User: The target is large ribosomal subunit protein bL17.

Target sequence: MPGTRKLGRTSDQRKAMLRAMVTFLLENGKIETTVTRAKEVAAMTEKMITLGKSSELHSKRQVFAYVTKEAVAKKLFDEIAPKYADRKGGYTKIIKIGPRRGDAAEMAIIQLV

Starting minibinder: KEDLYDALLLLKLIVENKQSPSSIKALLALIKSIFETVVENGEADKKIKDLFKEFKIIKKYVDKSGDEEYDEYREMLKKWLKKAQ

The two are predicted to dock like this:
Amino acid sequence: MPGTRKLGRTSDQRKAMLRAMVTFLLENGKIETTVTRAKEVAAMTEKMITLGKSSELHSKRQVFAYVTKEAVAKKLFDEIAPKYADRKGGYTKIIKIGPRRGDAAEMAIIQLV
Amino acid sequence: KEDLYDALLLLKLIVENKQSPSSIKALLALIKSIFETVVENGEADKKIKDLFKEFKIIKKYVDKSGDEEYDEYREMLKKWLKKAQ
Repeated sequence: MPGTRKLGRTSDQRKAMLRAMVTFLLENGKIETTVTRAKEVAAMTEKMITLGKSSELHSKRQVFAYVTKEAVAKKLFDEIAPKYADRKGGYTKIIKIGPRRGDAAEMAIIQLV
Repeated sequence: KEDLYDALLLLKLIVENKQSPSSIKALLALIKSIFETVVENGEADKKIKDLFKEFKIIKKYVDKSGDEEYDEYREMLKKWLKKAQ
């Protein structure tokens, strides 16, 4: 029957996009995307940074499973998370920059603080 | 359709920051899947269909390419991305 498109296909695409954006943000310190997606990226990036402060094996497993580049995951533990040792959240900043052409989506820049 | 434009922006950032061939190839596969979904849902206008046509040609070239062709296909992607804006 038509209409058997898997509900998970679009969700899988969005999950893959989110992982790639979080990995890019950790690697480069900033990324541009829509305001809606920026909120998701910021939340997940801050979760990764919090896990990066931990020495627990479970935290390392979660970070290395999520972050798509091993070098970036290592950078998170060795360089990024230590910068925030004395800070309890708020590791990212979202700056709204107006609508983009194509679909007029509201755009933002996310930066590591 | 929003997902498509977000993915194209990420590709632009990745290409501009000279990210690895494996990162580019992985994102191209994701973008192809998003294009297919946009077309299947009846959301692709003529511009998107034309972009997808050219994208498929470039992706085939990139998939067959080795590390030596990196600068060449990165430039191909840059030119294509300008059309997508």

Advisor: All the structures and binding outcomes here are computed predictions, not measurements.

User: What does Y5->L + L30->R do to the binder?

Advisor: The pair is predicted to be strongly deleterious, so the starting design remains the reference, the best so far. Binder Y5 originally lies against target R100, G102 and D103, and binder L30 against target Q13, A16 and M17. The variant cannot be placed reliably. Arginine may suit that largely nonpolar patch poorly, but losing the tyrosine ring could also matter.

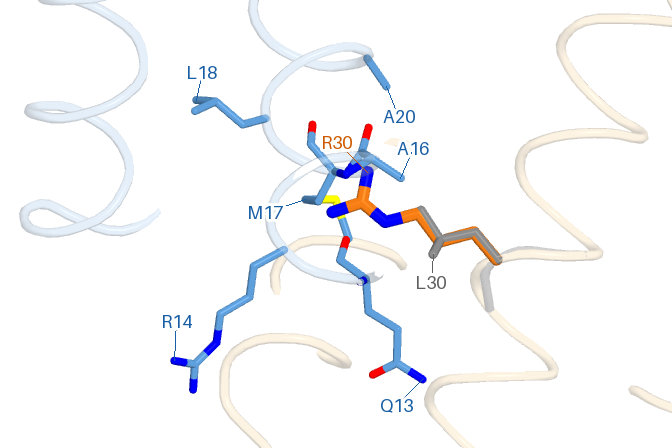
L30->R is overlaid on the reference pose, with the old side chain gray, the new one orange, and target residues including Q13, A16 and M17 blue. The close-ups each come from a single predicted structure, whose polar contacts are dashed; some don't hold up in repeat predictions, and the text doesn't count them.

User: What about T37->W?

Advisor: The modelled interface deteriorates sharply. T37, in binder helix 2, hydrogen-bonds to target Q13, whereas the tryptophan variant has no dependable binding mode. A small hydroxyl-bearing side chain probably fits here better than a bulky ring.

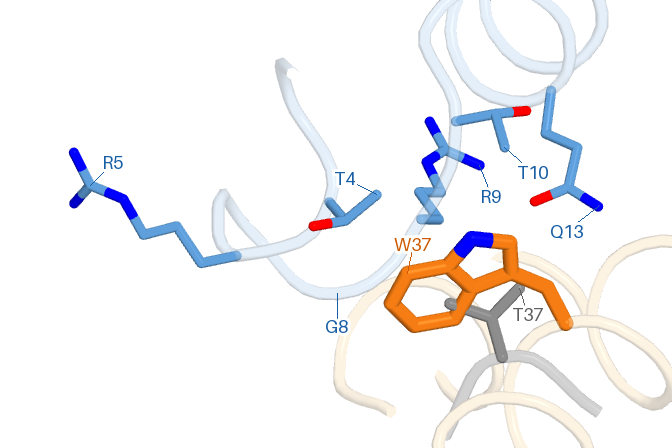
T37->W is shown near target R9, T10 and Q13.

User: How does D6->T + L30->M fare?

Advisor: It is predicted to be highly deleterious. Threonine removes the charge that lets binder D6, in helix 1, form salt bridges with target R37 and R100, while methionine replaces the leucine beside target A16 and M17. No trustworthy pose emerges, and neither edit can be blamed separately.

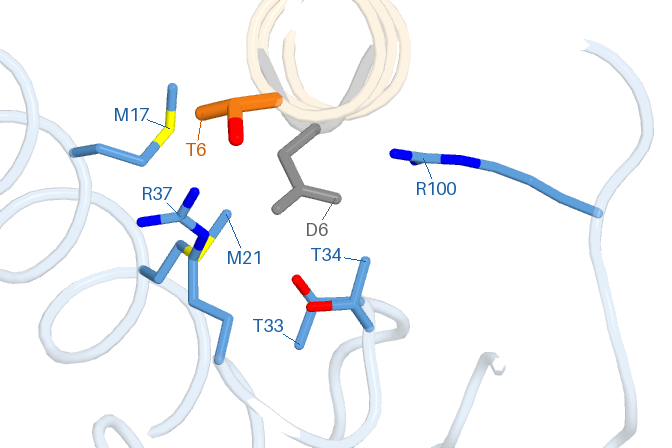
D6->T is laid onto the reference pose near target T34, R37 and R100.

User: And A7->L + N41->D?

Advisor: The modelled interface deteriorates greatly. In the reference, binder A7 only grazes target M17, and binder N41 has no lasting partner on the target. The variant's placement is uncertain, so the contacts leave the cause open.

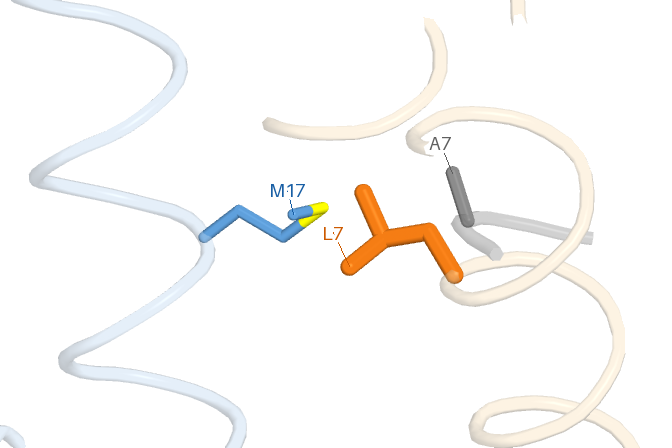
A7->L appears beside target M17.

User: What happens with S33->Q + K46->D?

Advisor: This variant is predicted to be neutral and is not kept. Binder position 33 loses a side-chain hydrogen bond to target Q13 but retains its backbone hydrogen bonds to target R9 and Q13, suggesting that the serine hydroxyl is dispensable. Position 46, in binder helix 3, has no persistent target contact with either charge.

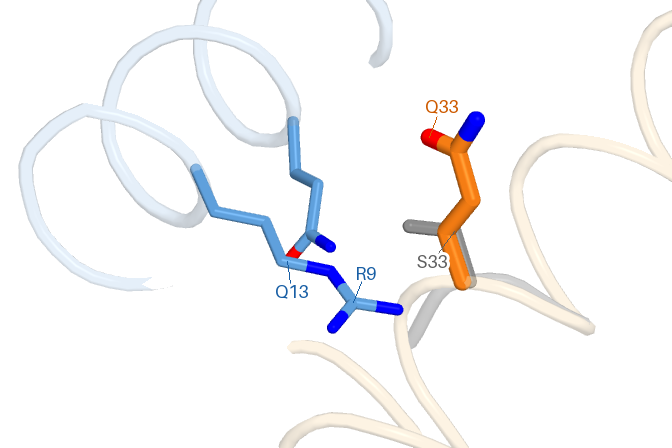
S33->Q is drawn with target R9 and Q13.

User: What does N41->D do alone?

Advisor: It is predicted to be strongly deleterious. The complex loses its well-defined pose, which the contacts do not explain, since N41 in binder helix 2 does not consistently touch the target. This edit could account for the result of A7->L + N41->D, so the effect of leucine at position 7 remains unknown.

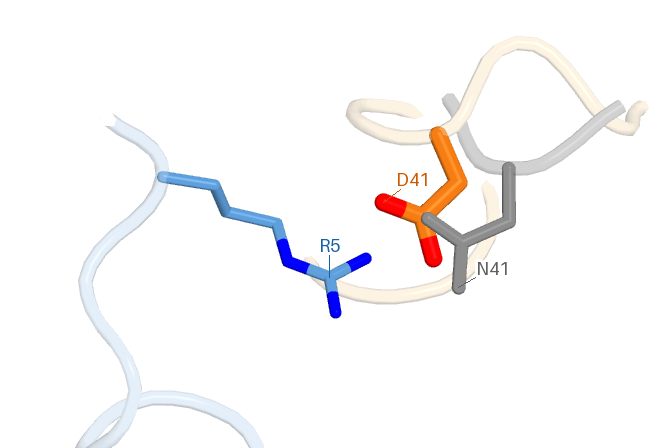
N41->D is superimposed on the reference pose near target R5.

User: How about D3->L + I14->F?

Advisor: The modelled interface improves, and this variant becomes the reference. Binder position 3 trades salt bridges with target R14 and R37 for packing against target Q13, R14 and M17. Binder F14 rests on target F24, as the isoleucine does. Binder N17 and Q19 now reach F24 too, and binder L10 reaches target M17. Broader packing plausibly outweighs the lost charge pairs, though neither edit can claim the gain alone.

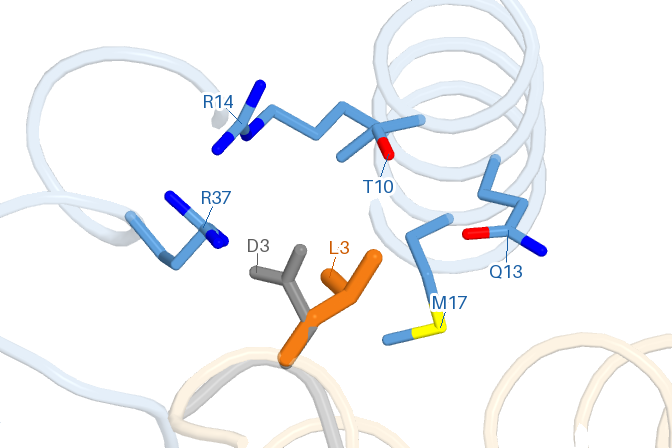
D3->L is shown among target Q13, R14, M17 and R37.

User: What follows from L3->V + A7->I?

Advisor: The prediction is strongly deleterious. Binder L3 and A7 both lean on target M17 in the reference, and the variant finds no convincing pose. Valine and isoleucine branch close to the backbone, which could weaken helix 1 or spoil its fit around M17, but their effects are not separated.

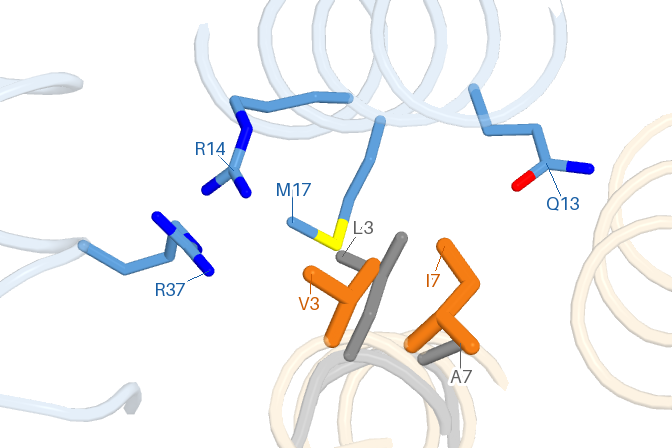
L3->V + A7->I is drawn with target Q13, R14, M17 and R37.

User: And L10->Y?

Advisor: The modelled interface deteriorates severely. Binder L10 nestles among target M17, A20, M21 and F24. Tyrosine keeps those neighbours, adds target I31 and hydrogen-bonds to the backbone of A20 and M21. The extra contacts do not explain the decline, although the ring may be too large for this nonpolar site.

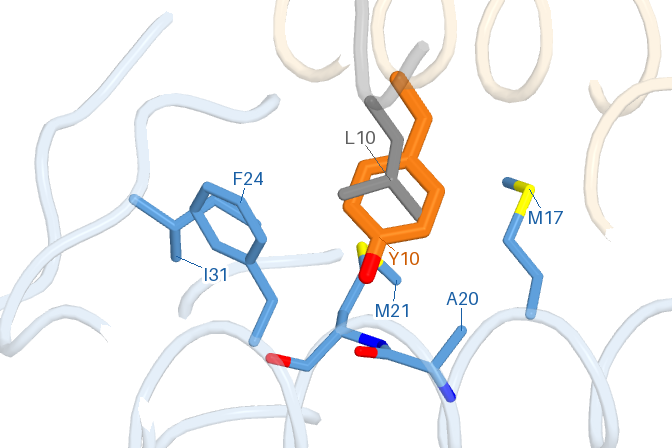
L10->Y is shown with target M17, A20, M21, F24 and I31.

User: What is the effect of S23->Y?

Advisor: It is predicted to be very deleterious. S23, in binder helix 2, just brushes target K69, while tyrosine lies against K69 and hydrogen-bonds to target T68. Elsewhere, binder Q19 gains a hydrogen bond to target E27, but binder L9 loses its packing on target E32. Accommodating the ring may shift the binder unfavorably.

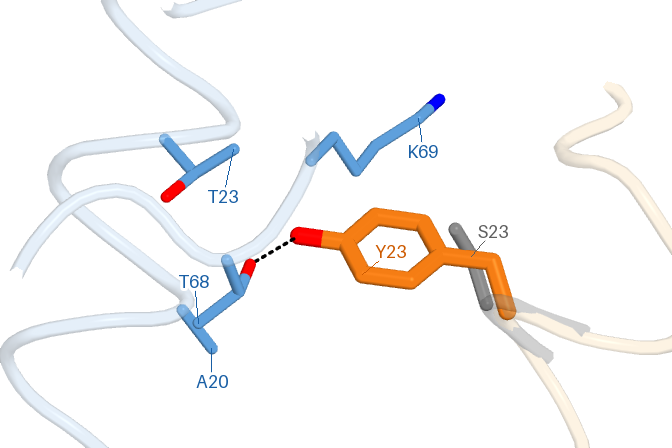
S23->Y appears near target T68 and K69.

User: How does L13->Q compare?

Advisor: It is predicted to be beneficial and is carried into the reference. Binder L13 contacts target F24 and I31. The glutamine keeps F24, exchanges I31 for target E32, and hydrogen-bonds to the E32 backbone. Its methylene groups seem to preserve the packing while its amide satisfies a polar group on the target strand.

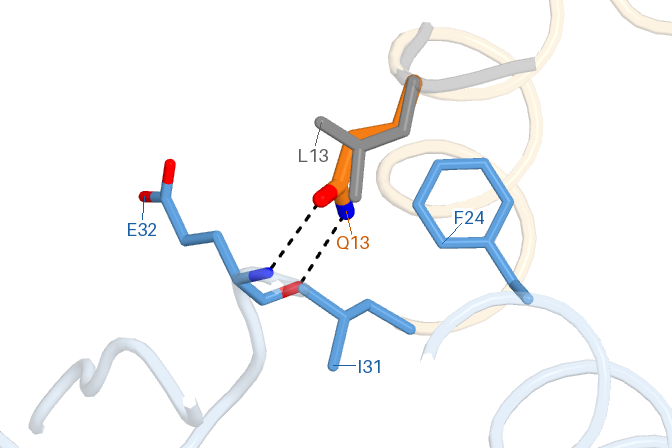
Binder L13->Q is drawn with target F24, I31 and E32.

User: What about I34->V?

Advisor: The modelled interface is about as good as before, and the reference keeps isoleucine. Either side chain in binder helix 2 touches target Q13, so the extra carbon appears unimportant. Binder S33 gains a hydrogen bond to target R9 without a clear benefit.

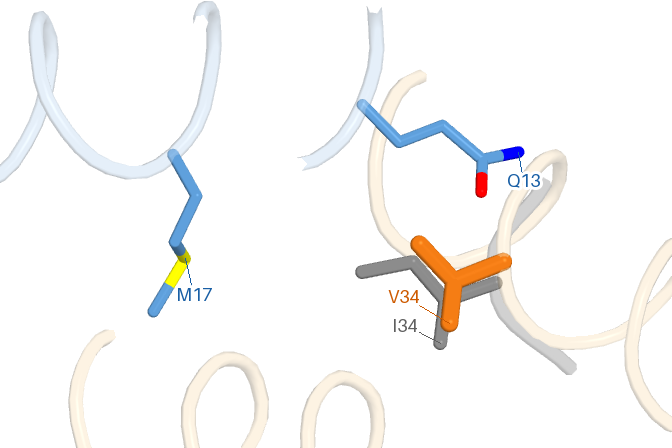
I34->V is shown beside target Q13 and M17.

User: And D6->A?

Advisor: This edit is predicted to be neutral, so D6 stays. Alanine gives up the salt bridges to target R37 and R100 but still touches R37. Meanwhile, binder E2 forms its own salt bridge with R37, which may compensate. In this background, the charge at position 6 is not essential.

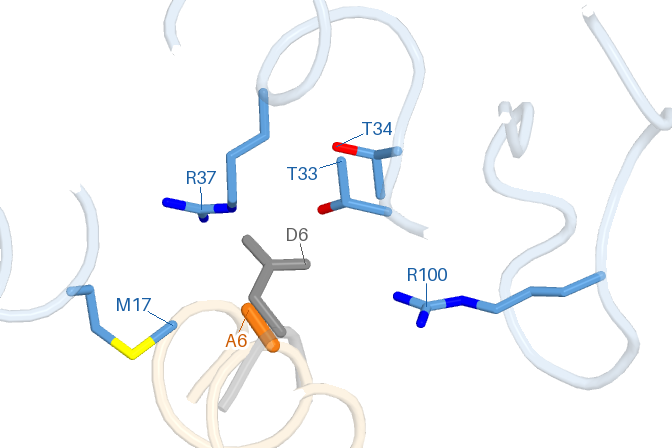
D6->A appears with target T34, R37 and R100.

User: What does E2->N do?

Advisor: The modelled interface improves greatly, making this the new reference. E2, in the binder's N-terminal loop, has no stable target contact in the preceding reference, and asparagine only skims target R100 and D103. Removing a negative charge near D103 might help, but such faint contacts do not explain so large a gain.

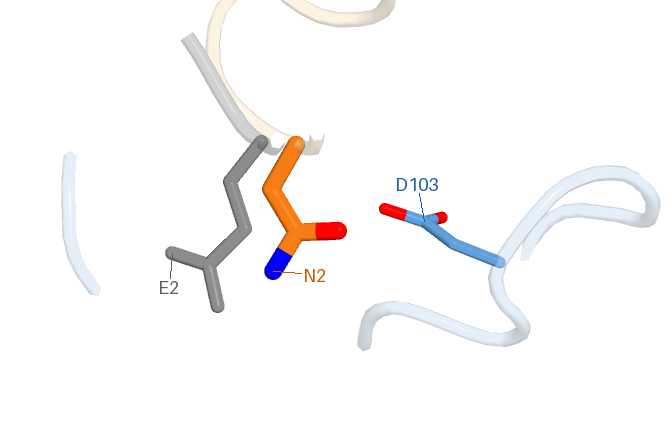
E2->N is shown near target D103.

User: How does L10->F + T37->W turn out?

Advisor: It is predicted to be strongly deleterious. Binder L10 packs against target M17 and M21, whereas phenylalanine leaves M17 and meets target A20, M21, F24 and I31. Binder position 37 loses hydrogen bonds to target R9 and Q13 and rests on target K6 instead. Either edit could be responsible, and both echo the earlier results with large rings at these positions.

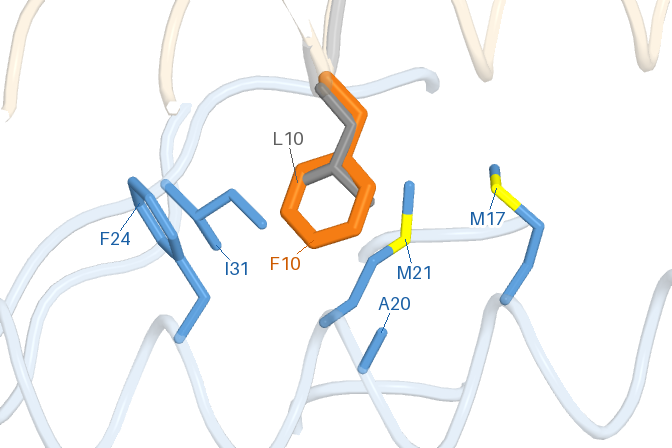
L10->F is drawn among target M17, A20, M21, F24 and I31.

User: What about K1->D + S23->E?

Advisor: The pair is predicted to be beneficial, and both edits join the reference. Binder E23 packs against target K69 and forms a salt bridge with it, where serine makes only glancing contact. It also approaches the like-charged target E27, and binder L10 loses contact with target M17. Binder D1 lightly touches target R37, whereas K1 has no regular partner. Better charge matching is a plausible cause, but the credit cannot be divided.

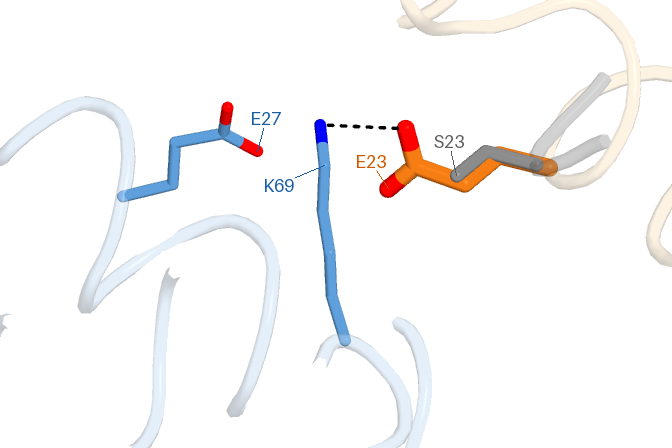
S23->E is shown with target E27 and K69.

User: And L3->M + Q19->A?

Advisor: The predicted effect is neutral, leaving the reference unchanged. Binder L3 now touches only target M17, and methionine adds target Q13 and R14, while binder D6 also gains M17. Alanine in the binder loop gives up Q19's packing on target F24 and its hydrogen bonds to target E27 and N28. The gains and losses may cancel.

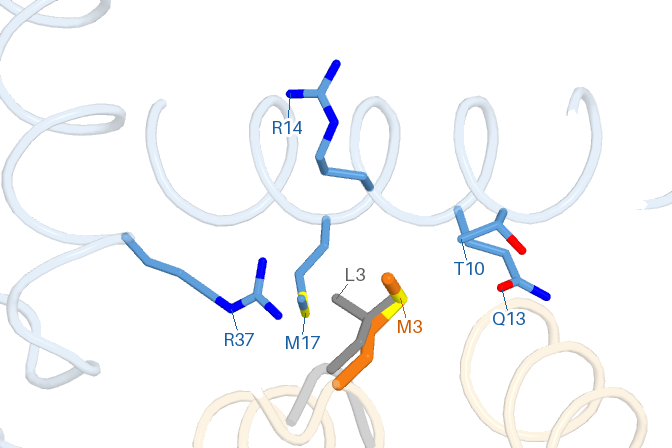
L3->M appears beside target Q13, R14 and M17.

User: Which design ranks best overall?

Advisor: It carries K1->D + E2->N + D3->L + L13->Q + I14->F + S23->E. Its interface is confidently modelled and is predicted to be far better than the starting one.

Final sequence: DNLLYDALLLLKQFVENKQSPSEIKALLALIKSIFETVVENGEADKKIKDLFKEFKIIKKYVDKSGDEEYDEYREMLKKWLKKAQ

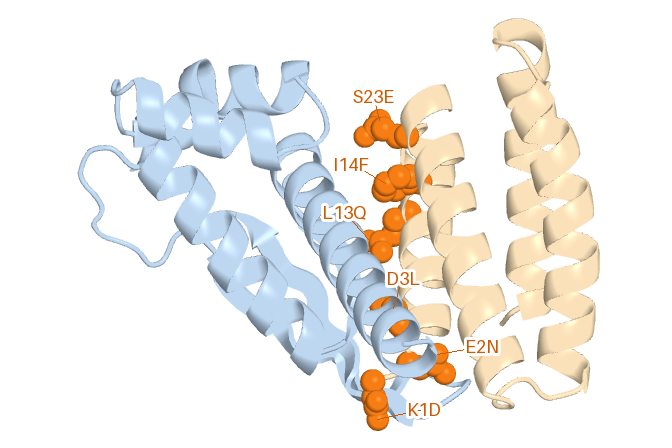
The whole final complex shows the target in pale blue and the binder in pale orange, with side chains that differ from the start as orange spheres.

User: What does this target want from a binder?

Advisor: The predictions favor a nonpolar face on binder helix 1, with L3 and A7 against target M17, L10 against target M21, and F14 against target F24. Beside it, they favor glutamine at binder position 13, bonding to the backbone of target E32. Asparagine is strongly preferred to glutamate at binder position 2, for unclear reasons.

On binder helix 2, L30 covers target A16 and M17, and the small, polar T37 hydrogen-bonds to target R9 and Q13. Acidic binder residues meet the target's basic ones: E23 pairs with K69, E36 and E40 with R9, and the replaceable D6 with R37 and R100. Binder positions 33 and 34 tolerate glutamine and valine, respectively.

The predictions disfavor large aromatic rings at binder positions 10, 23 and 37, and aspartate at 41. Replacing L30 or putting beta-branched residues at 3 and 7 also looks risky, although that evidence comes only from paired edits.